# Mutating an antibody Fv against a Bacillaceae DRBM domain-containing protein

The antibody covered a stretch of β-sheet on its target, a DRBM domain-containing protein from Bacillaceae, together with an adjoining loop and the edge of a helix. This surface mixed exposed hydrophobic side chains with many acidic ones. Every structure and binding effect described here was predicted by computation, not measured.

Target sequence: MQTIDIIDRRVSRFMNDYNDEIEMEIIKYPDYYKVVVMICQEEPPFKDFIGIGTDKRSGRRAARKALNDLYLEAYSE

Starting design: VH: EVQLVQSGAEVKKPGSSVKVSCKASGYTFTKRLMHWVRQAPGQGLEWIGYIYPGSDYTKYAQKFQGRVTLTSDKSTSTAYMELSSLRSEDTAVYYCARISSNYAGLSVWGQGTTVTVSS VL: DIQMTQSPSSLSASVGDRVTITCRASEHISKRLSWYQQKPGKVPKLLIYNANKLVEGVPSRFSGSGSGTDFTLTISSLQPEDVATYYCQHYNSHIFTFGQGTRLEIK

A model of the two together, with the target as the first chain:
């Protein structure tokens, strides 16, 4: 699949339960969704964690997968 | 101590490619973005892109999309920037850089690699 | 990509002067902006992050302000060692664009 066939792209921001701002990029391709999330922190320690999720049918499922991916790296010991 | 050590200077002909390396030490390589920035002689700083070695996810500035490839080798903790179809205006010092846990900006820089493109 | 425009492109000031450099983003970037100092032949040095947070070891005469689209770097009392080029950089929306730079000289 090539990125030149993007149907839609949105970026949103929200605060999570850890008081970190999450930046979420949701990309719709003809046959699947890709979501990329990263932490946008106001205070140290600053982290560079990125979460990625994909799903053939649902942007919501792709977003949840991306958040789970991020959370495993950012908030687990 | 965190260190970013880059490969040596390169002289290239127009139309060729260059691959600059950046060896990281003193931190967990896979848990930090590695940014690439360049500066042409007498010009300002220009962000090229980043790679997240943990997943090899990359993001490029629009200007470089299609000509730059960022890669990493986890076994050697080394990031690479390859720029293709070189032109004289690609003559610049190329830096790798990352943030530290204490600051949200690029506070750790490699020493720079001079790439000269001339016929 | 979000564009960053610095003003002025260059300026000349006397020791002891208050110096102000501005940076404008083409889109709202909250406080996701940093300021760098670069002296000739040196790698850039981070001065301020998140618009107004001073890096440890940076002289207190440096300060930053702003949010949204308009940001300011201030040197309250210019010193000879502050001769350098100053850059802003945003880090919003997965993109990390630098401003074009402001060259600061002593009269």
């Amino acid at each position: 699949m090539q990125t030149i066939d993007i149907i839609d792209r949105r970026v949103s921001r929200f605060m999570n339960d850890y008081n970190d701002e999450i930046e979420m990029e949701i990309i719709k391709y003809p046959d699947y969704y890709k979501v990329v999330v990263m932490i946008c922190q106001e205070e140290p320690p600053f982290k560079d964690f990125i979460g990625i999720g994909t799903d053939k049918r649902s942007g919501r499922r792709a977003a949840r997968k991306a958040l789970n991916d991020l959370y495993l790296e950012a908030y687990s010991e | 101590e965190v260190q970013l050590v880059q490969s040596g200077a390169e002289v290239k002909k127009p139309g060729s490619s260059v691959k600059v390396s950046c060896k990281a030490s003193g931190y967990t390589f896979t848990k930090r973005l590695m940014h690439w920035v360049r500066q042409a002689p007498g010009q300002g700083l220009e962000w090229i892109g980043y790679i997240y070695p943990g997943s090899d996810y990359t993001k490029y500035a629009q200007k470089f999309q299609g000509r730059v490839t960022l890669t990493s080798d986890k076994s050697t903790s080394t990031a690479y920037m390859e720029l293709s179809s070189l032109r004289s205006e690609d003559t610049a010092v190329y830096y790798c850089a990352r943030i530290s846990s204490n600051y949200a900006g690029l506070s750790v820089w490699g020493q720079g690699t001079t790439v000269t493109v001339s016929s | 990509d979000i564009q960053m425009t610095q003003s002025p492109s260059s300026l000349s000031a006397s020791v002891g002067d208050r110096v102000t450099i501005t940076c404008r983003a083409s889109e709202h970037i909250s406080k996701r902006l940093s300021w760098y100092q670069q002296k000739p032949g040196k790698v850039p040095k981070l001065l301020i992050y998140n618009a107004n947070k001073l890096v440890e070891g940076v002289p207190s005469r440096f300060s930053g302000s702003g949010s949204g689209t308009d940001f300011t770097l201030t040197i309250s009392s210019l010193q000879p060692e502050d001769v350098a080029t100053y850059y802003c950089q945003h880090y919003n929306s997965h993109i990390f664009t630098f401003g074009q730079g402001t060259r600061l000289e002593i009269k």

Residues were numbered sequentially along each chain. The prefixes H: and L: mark the antibody's heavy and light chains, and target residues have no prefix. Each round was built on and compared with the working design, the best found up to that point.

## Round 1: L:Y49L and L:S93V

Predicted affinity was far lower with L:Y49L and L:S93V, and the starting design was retained. Framework residue L:Y49 had rested against F46 in the target loop, while L:S93 in CDR-L3 had hydrogen-bonded to R13 and E23. The variant could not be placed reliably on the target. Losing either the aromatic ring or the serine hydroxyl could have been responsible.

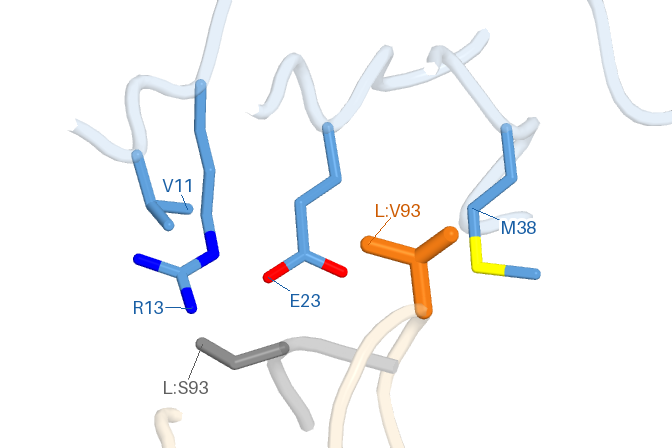
L:S93V overlaid on the earlier pose near V11, R13, E23 and M38, with the old side chain gray, the new one orange and target residues blue. These views use one predicted model apiece and draw its polar contacts as dashes; the discussion ignores those that don't recur across predictions.

## Round 2: H:Y52L

H:Y52L, in CDR-H2, was computed to be unfavorable and was dropped. The tyrosine had packed against F49 and I50 and hydrogen-bonded to E73, whereas leucine found no lasting partner. Packing by H:Y50 on I50 and H:S101 on P45 also disappeared. New contacts elsewhere, including a salt bridge from H:K31 to E73, apparently did not compensate.

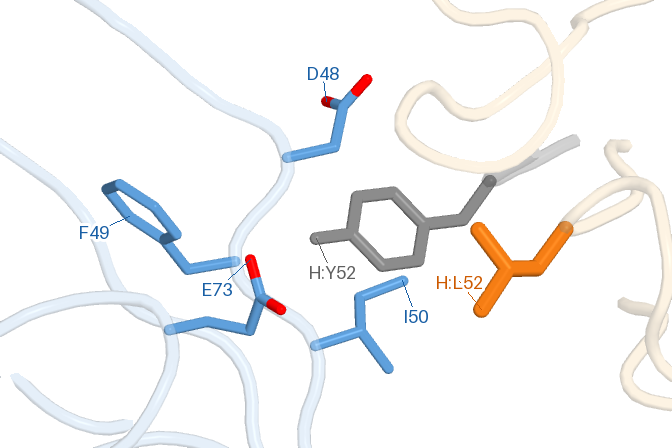
H:Y52L beside D48, F49, I50 and E73.

## Round 3: H:L33A, H:S101L and L:K53N

Together, H:L33A, H:S101L and L:K53N came out far behind in the prediction and were discarded. All three positions had engaged the target loop: H:L33 in CDR-H1 at D48 and I50, H:S101 in CDR-H3 at P45 and F46, and L:K53 in CDR-L2 through a salt bridge to E43. No dependable structure of the complex emerged, and the loss could not be assigned to one mutation.

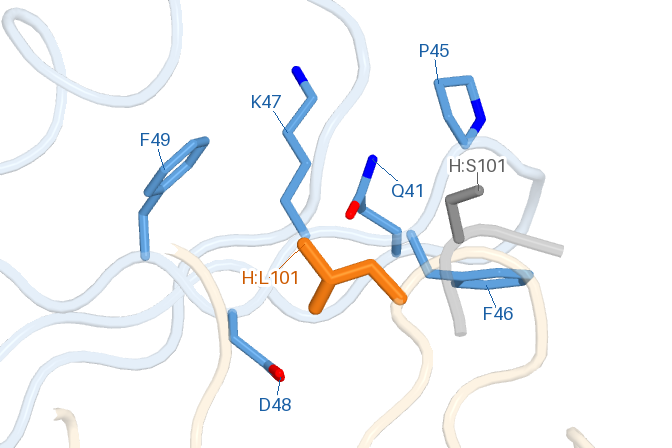
H:S101L overlaid on the earlier pose near Q41, P45, F46 and D48.

## Round 4: H:Y103F

H:Y103F left predicted affinity essentially unchanged and was not adopted. Either ring at this CDR-H3 position only grazed F46, suggesting that the hydroxyl contributed little. Added packing between L:H94 and E23 brought no evident benefit.

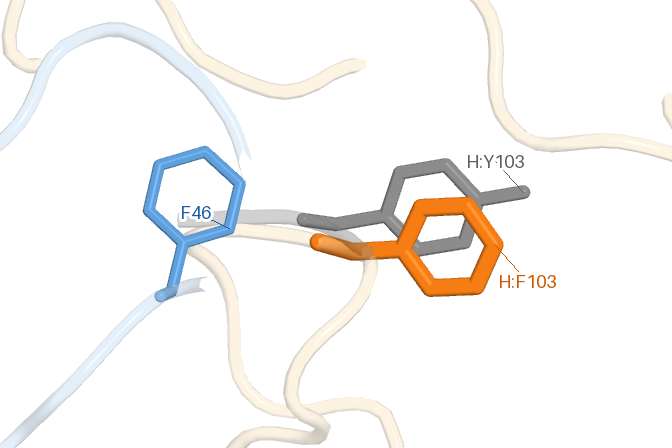
H:Y103F next to F46.

## Round 5: H:Y52S

H:Y52S came out about level in the prediction, so tyrosine stayed. Serine kept contact with I50 but gave up F49 and the hydrogen bond to E73. The ring therefore seemed dispensable, and leucine's earlier cost may have reflected its branched shape or its failure to touch I50.

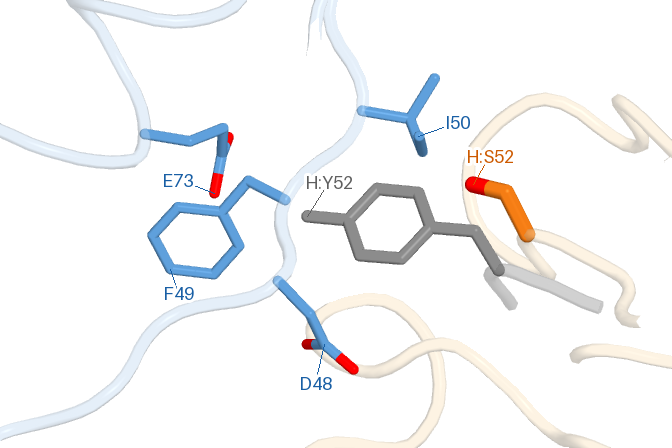
H:Y52S with D48, F49, I50 and E73.

## Round 6: H:I99L and H:S101D

By the model, the CDR-H3 pair H:I99L and H:S101D made binding less likely, and neither was kept. Leucine scarcely reached D48, against which isoleucine had packed. Aspartate preserved the backbone hydrogen bond to F46 but lost serine's contact with P45. Looser packing, or extra negative charge near an acidic loop, could explain the decline.

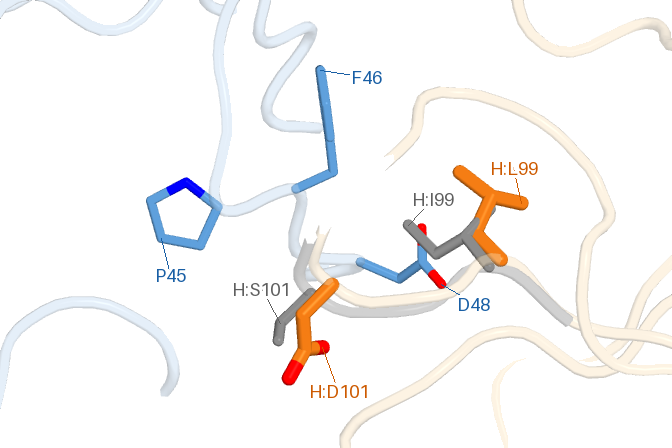
H:I99L and H:S101D alongside P45, F46 and D48.

## Round 7: L:N92F

Predicted affinity was higher with L:N92F, which entered the working design. Asparagine in CDR-L3 had hydrogen-bonded to R13; phenylalanine packed against it instead, plausibly because an aromatic face suits arginine's flat, charged group. The light chain also gained a salt bridge from L:R32 to E42 and hydrogen bonds to Q41 and E23, although H:Y50 lost contact with I50.

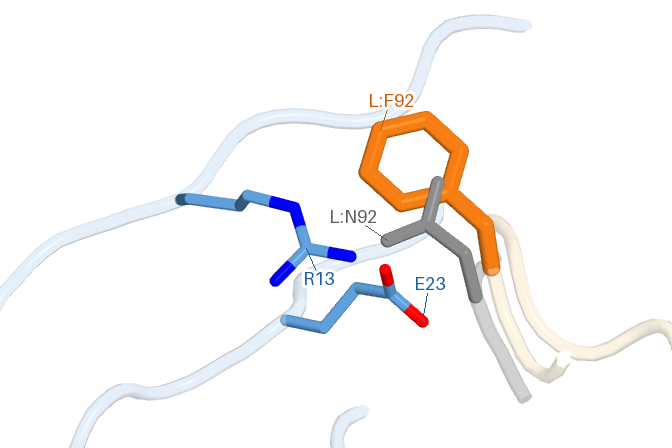
L:N92F near R13 and E23.

## Round 8: H:G54R and L:S30N

The pairing of H:G54R with L:S30N was computed to be favorable, and both were carried forward. Where glycine in CDR-H2 had made no persistent contact, arginine formed salt bridges with D69 and E73 on the helix. H:Y50 regained I50, while L:H94 lost its hydrogen bonding to E23. Neither L:S30 nor L:N30 in CDR-L1 steadily touched the target, so the new charge pairing was a plausible explanation, though it was not tested alone.

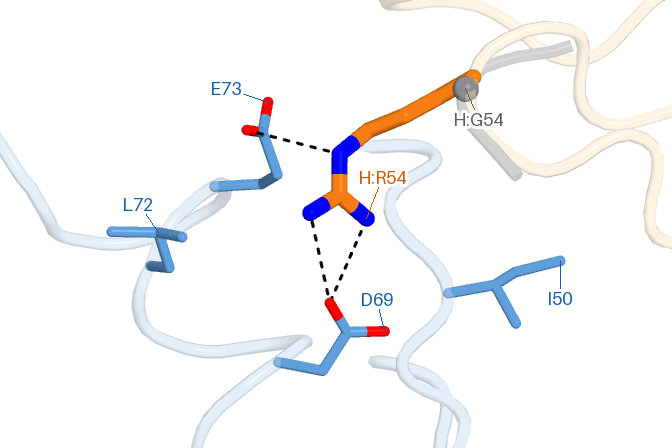
H:G54R with I50, D69, L72 and E73.

## Round 9: H:R32D and H:N102I

With H:R32D and H:N102I, predicted affinity was much lower, and the pair was rejected. H:R32 in CDR-H1 had formed a salt bridge with D48 and a hydrogen bond to the F46 backbone. Aspartate lost both and set a negative charge beside D48, which also lost its packing with H:I99. Both H:N102 and H:I102 merely brushed P44 and F46. The contacts pointed toward charge repulsion, without excluding a cost from the isoleucine.

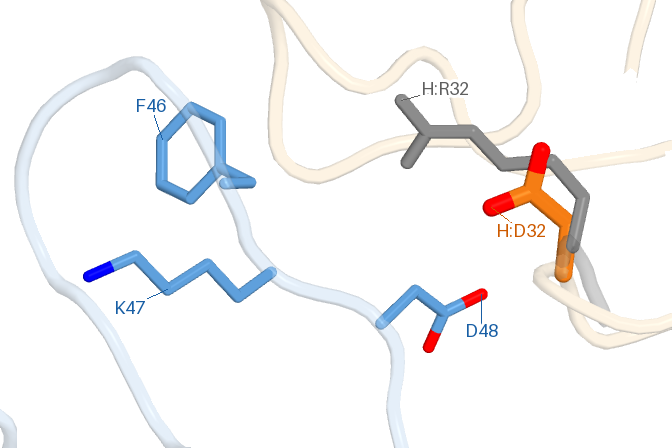
H:R32D beside F46, K47 and D48.

## Round 10: H:Y52K, H:R54Y and H:Y103W

The variant carrying H:Y52K, H:R54Y and H:Y103W was far less likely to bind, by the model, and was set aside. Previously, H:Y52 had lain against F49 and I50, H:R54 had paired with D69 and E73, and H:Y103 had skimmed F46. Tyrosine could not replace arginine's salt bridges, but the variant's placement was too uncertain to reveal its contacts.

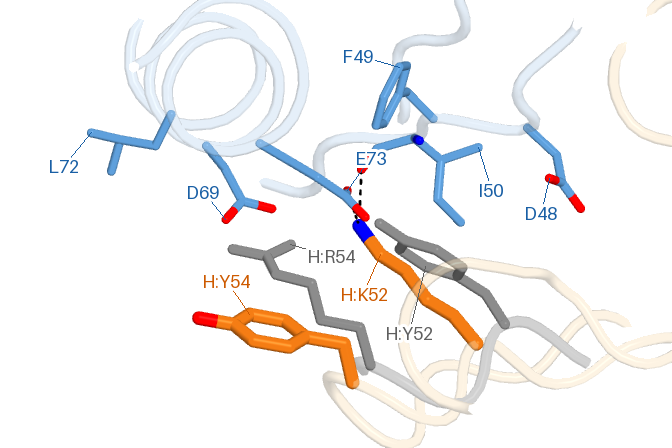
H:Y52K and H:R54Y with F49, I50, D69 and E73.

## Round 11: H:L33F

H:L33F came out behind in the prediction, and leucine remained. Phenylalanine kept the backbone hydrogen bond to D48 and the packing against D48 and I50. Around it, however, H:K31 and H:Y52 lost F49, and H:I99 lost D48. The larger ring may have wedged its neighbors away from the loop.

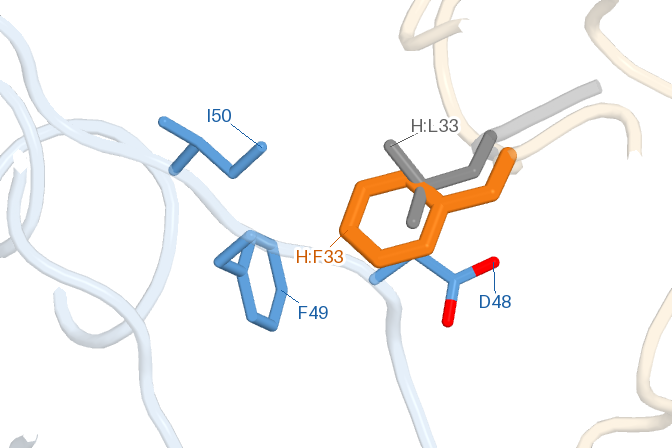
H:L33F against D48, F49 and I50.

## Round 12: H:L33N, H:S100G and L:F92K

The combination of H:L33N, H:S100G and L:F92K was computed to be strongly unfavorable and went no further. Asparagine added a hydrogen bond to D48 but gave up I50, and lysine hardly touched R13, where phenylalanine had packed. H:I99 again lost D48, while H:Y57 gained M38. Glycine, like serine, only grazed F46, though it may have loosened CDR-H3. Each mutation offered a possible cause.

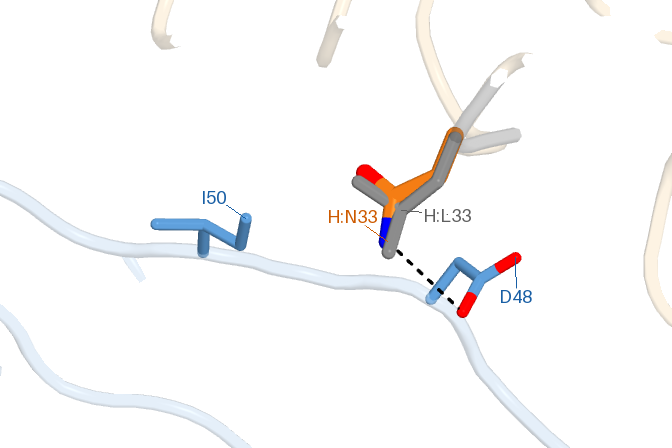
H:L33N near D48 and I50.

## Round 13: H:S100T, H:N102D and L:F92H

H:S100T, H:N102D and L:F92H came out ahead in the prediction, and all joined the working design. Histidine replaced phenylalanine's packing with hydrogen bonds to R13 and E23, while neighboring L:S93 released R13. A ring able to donate and accept hydrogen bonds may suit this oppositely charged pair. The CDR-H3 residues stayed at the fringe, both near F46 and H:D102 also near P44, but indirect contributions from them remained possible.

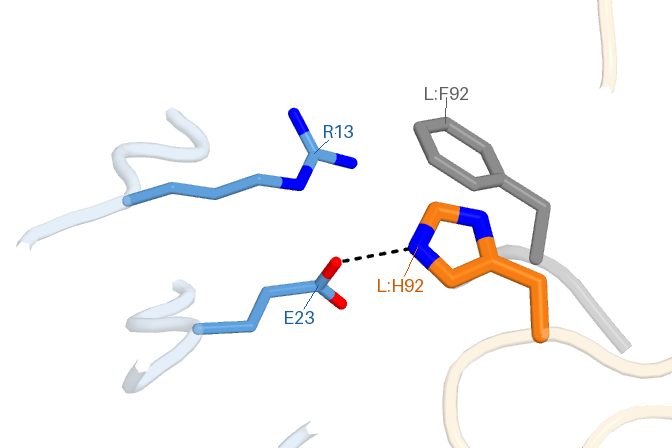
L:F92H beside R13 and E23.

## Round 14: H:S55W, H:Y57V and L:H94E

Predicted affinity was lower after H:S55W, H:Y57V and L:H94E, so the working design stood. In CDR-H2, tryptophan engaged I50, I52 and D69, where serine had only brushed I52, but valine kept just I50 from tyrosine's contacts with V36, I50 and I52. Glutamate retained histidine's contact with M38 yet sat close to acidic E23 and E25, and both L:H92 and L:S93 lost their hydrogen bonds to E23. These costs presumably outweighed the added contacts.

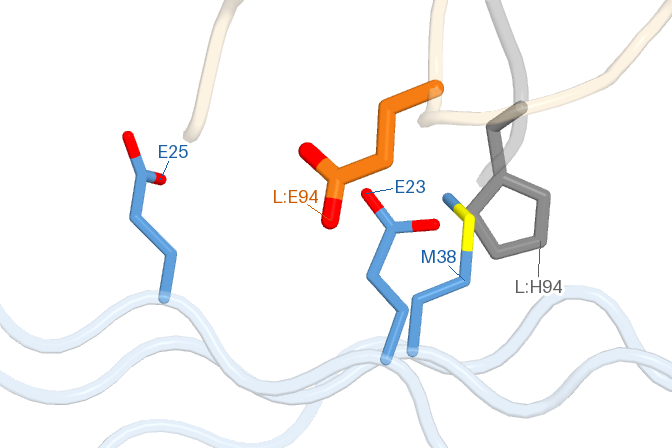
L:H94E near E23, E25 and M38, with the old binder overlaid on the new pose.

## Round 15: H:K31I, H:Y57W and H:Y103I

The set H:K31I, H:Y57W and H:Y103I fell far behind in the prediction and was not kept. H:I31 in CDR-H1 retained F49 and added E73, H:W57 added I27 to tyrosine's partners, and H:I103 remained marginal at F46. Polar contacts appeared elsewhere, and only the packing of H:S101 on P45 was lost. The contacts did not explain so large a decline.

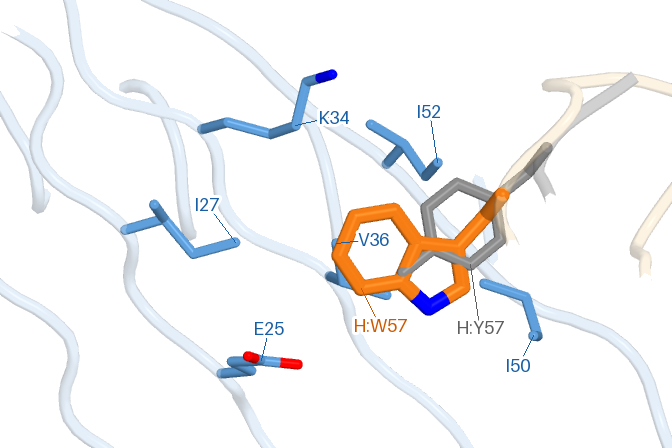
H:Y57W among E25, I27, K34, V36, I50 and I52.

## The resulting design

The best design was that of round 13, with far higher predicted affinity than the start. It carried H:G54R, H:S100T, H:N102D, L:S30N and L:N92H.

Final design: VH: EVQLVQSGAEVKKPGSSVKVSCKASGYTFTKRLMHWVRQAPGQGLEWIGYIYPRSDYTKYAQKFQGRVTLTSDKSTSTAYMELSSLRSEDTAVYYCARITSDYAGLSVWGQGTTVTVSS VL: DIQMTQSPSSLSASVGDRVTITCRASEHINKRLSWYQQKPGKVPKLLIYNANKLVEGVPSRFSGSGSGTDFTLTISSLQPEDVATYYCQHYHSHIFTFGQGTRLEIK

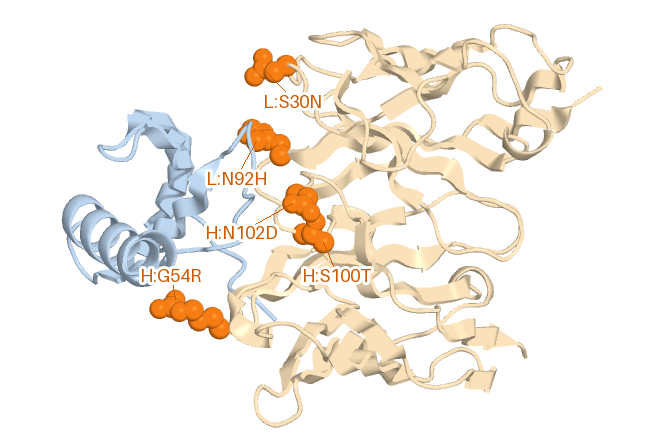
The final complex, with the target pale blue, the binder pale orange and side chains that differ from the start as orange spheres.

## What the target wanted from a binder

The predictions favored a close fit along the target loop from P45 to I50. This involved a positive H:R32 beside D48, medium-sized aliphatic side chains at H:L33 and H:I99, a small H:S101 against P45, and L:Y49 and H:A104 against F46. Aromatic H:Y57 covered the adjacent hydrophobic patch of V36, I50 and I52, while H:Y52 could give way to serine without evident cost, but not to leucine.

On the flanks, the favored designs placed positive H:R54 by D69 and E73, and a ring at light-chain position 92 by R13. Phenylalanine helped there on its own, and the best design used histidine, which joined L:S93 in hydrogen bonding to E23.

The predictions disfavored extra bulk at H:L33, variants that pulled H:I99 off D48, and acidic residues directly facing D48, E23 or E25, although peripheral H:D102 was tolerated. Many of these preferences came from combined mutations and so remained inferences about the individual positions.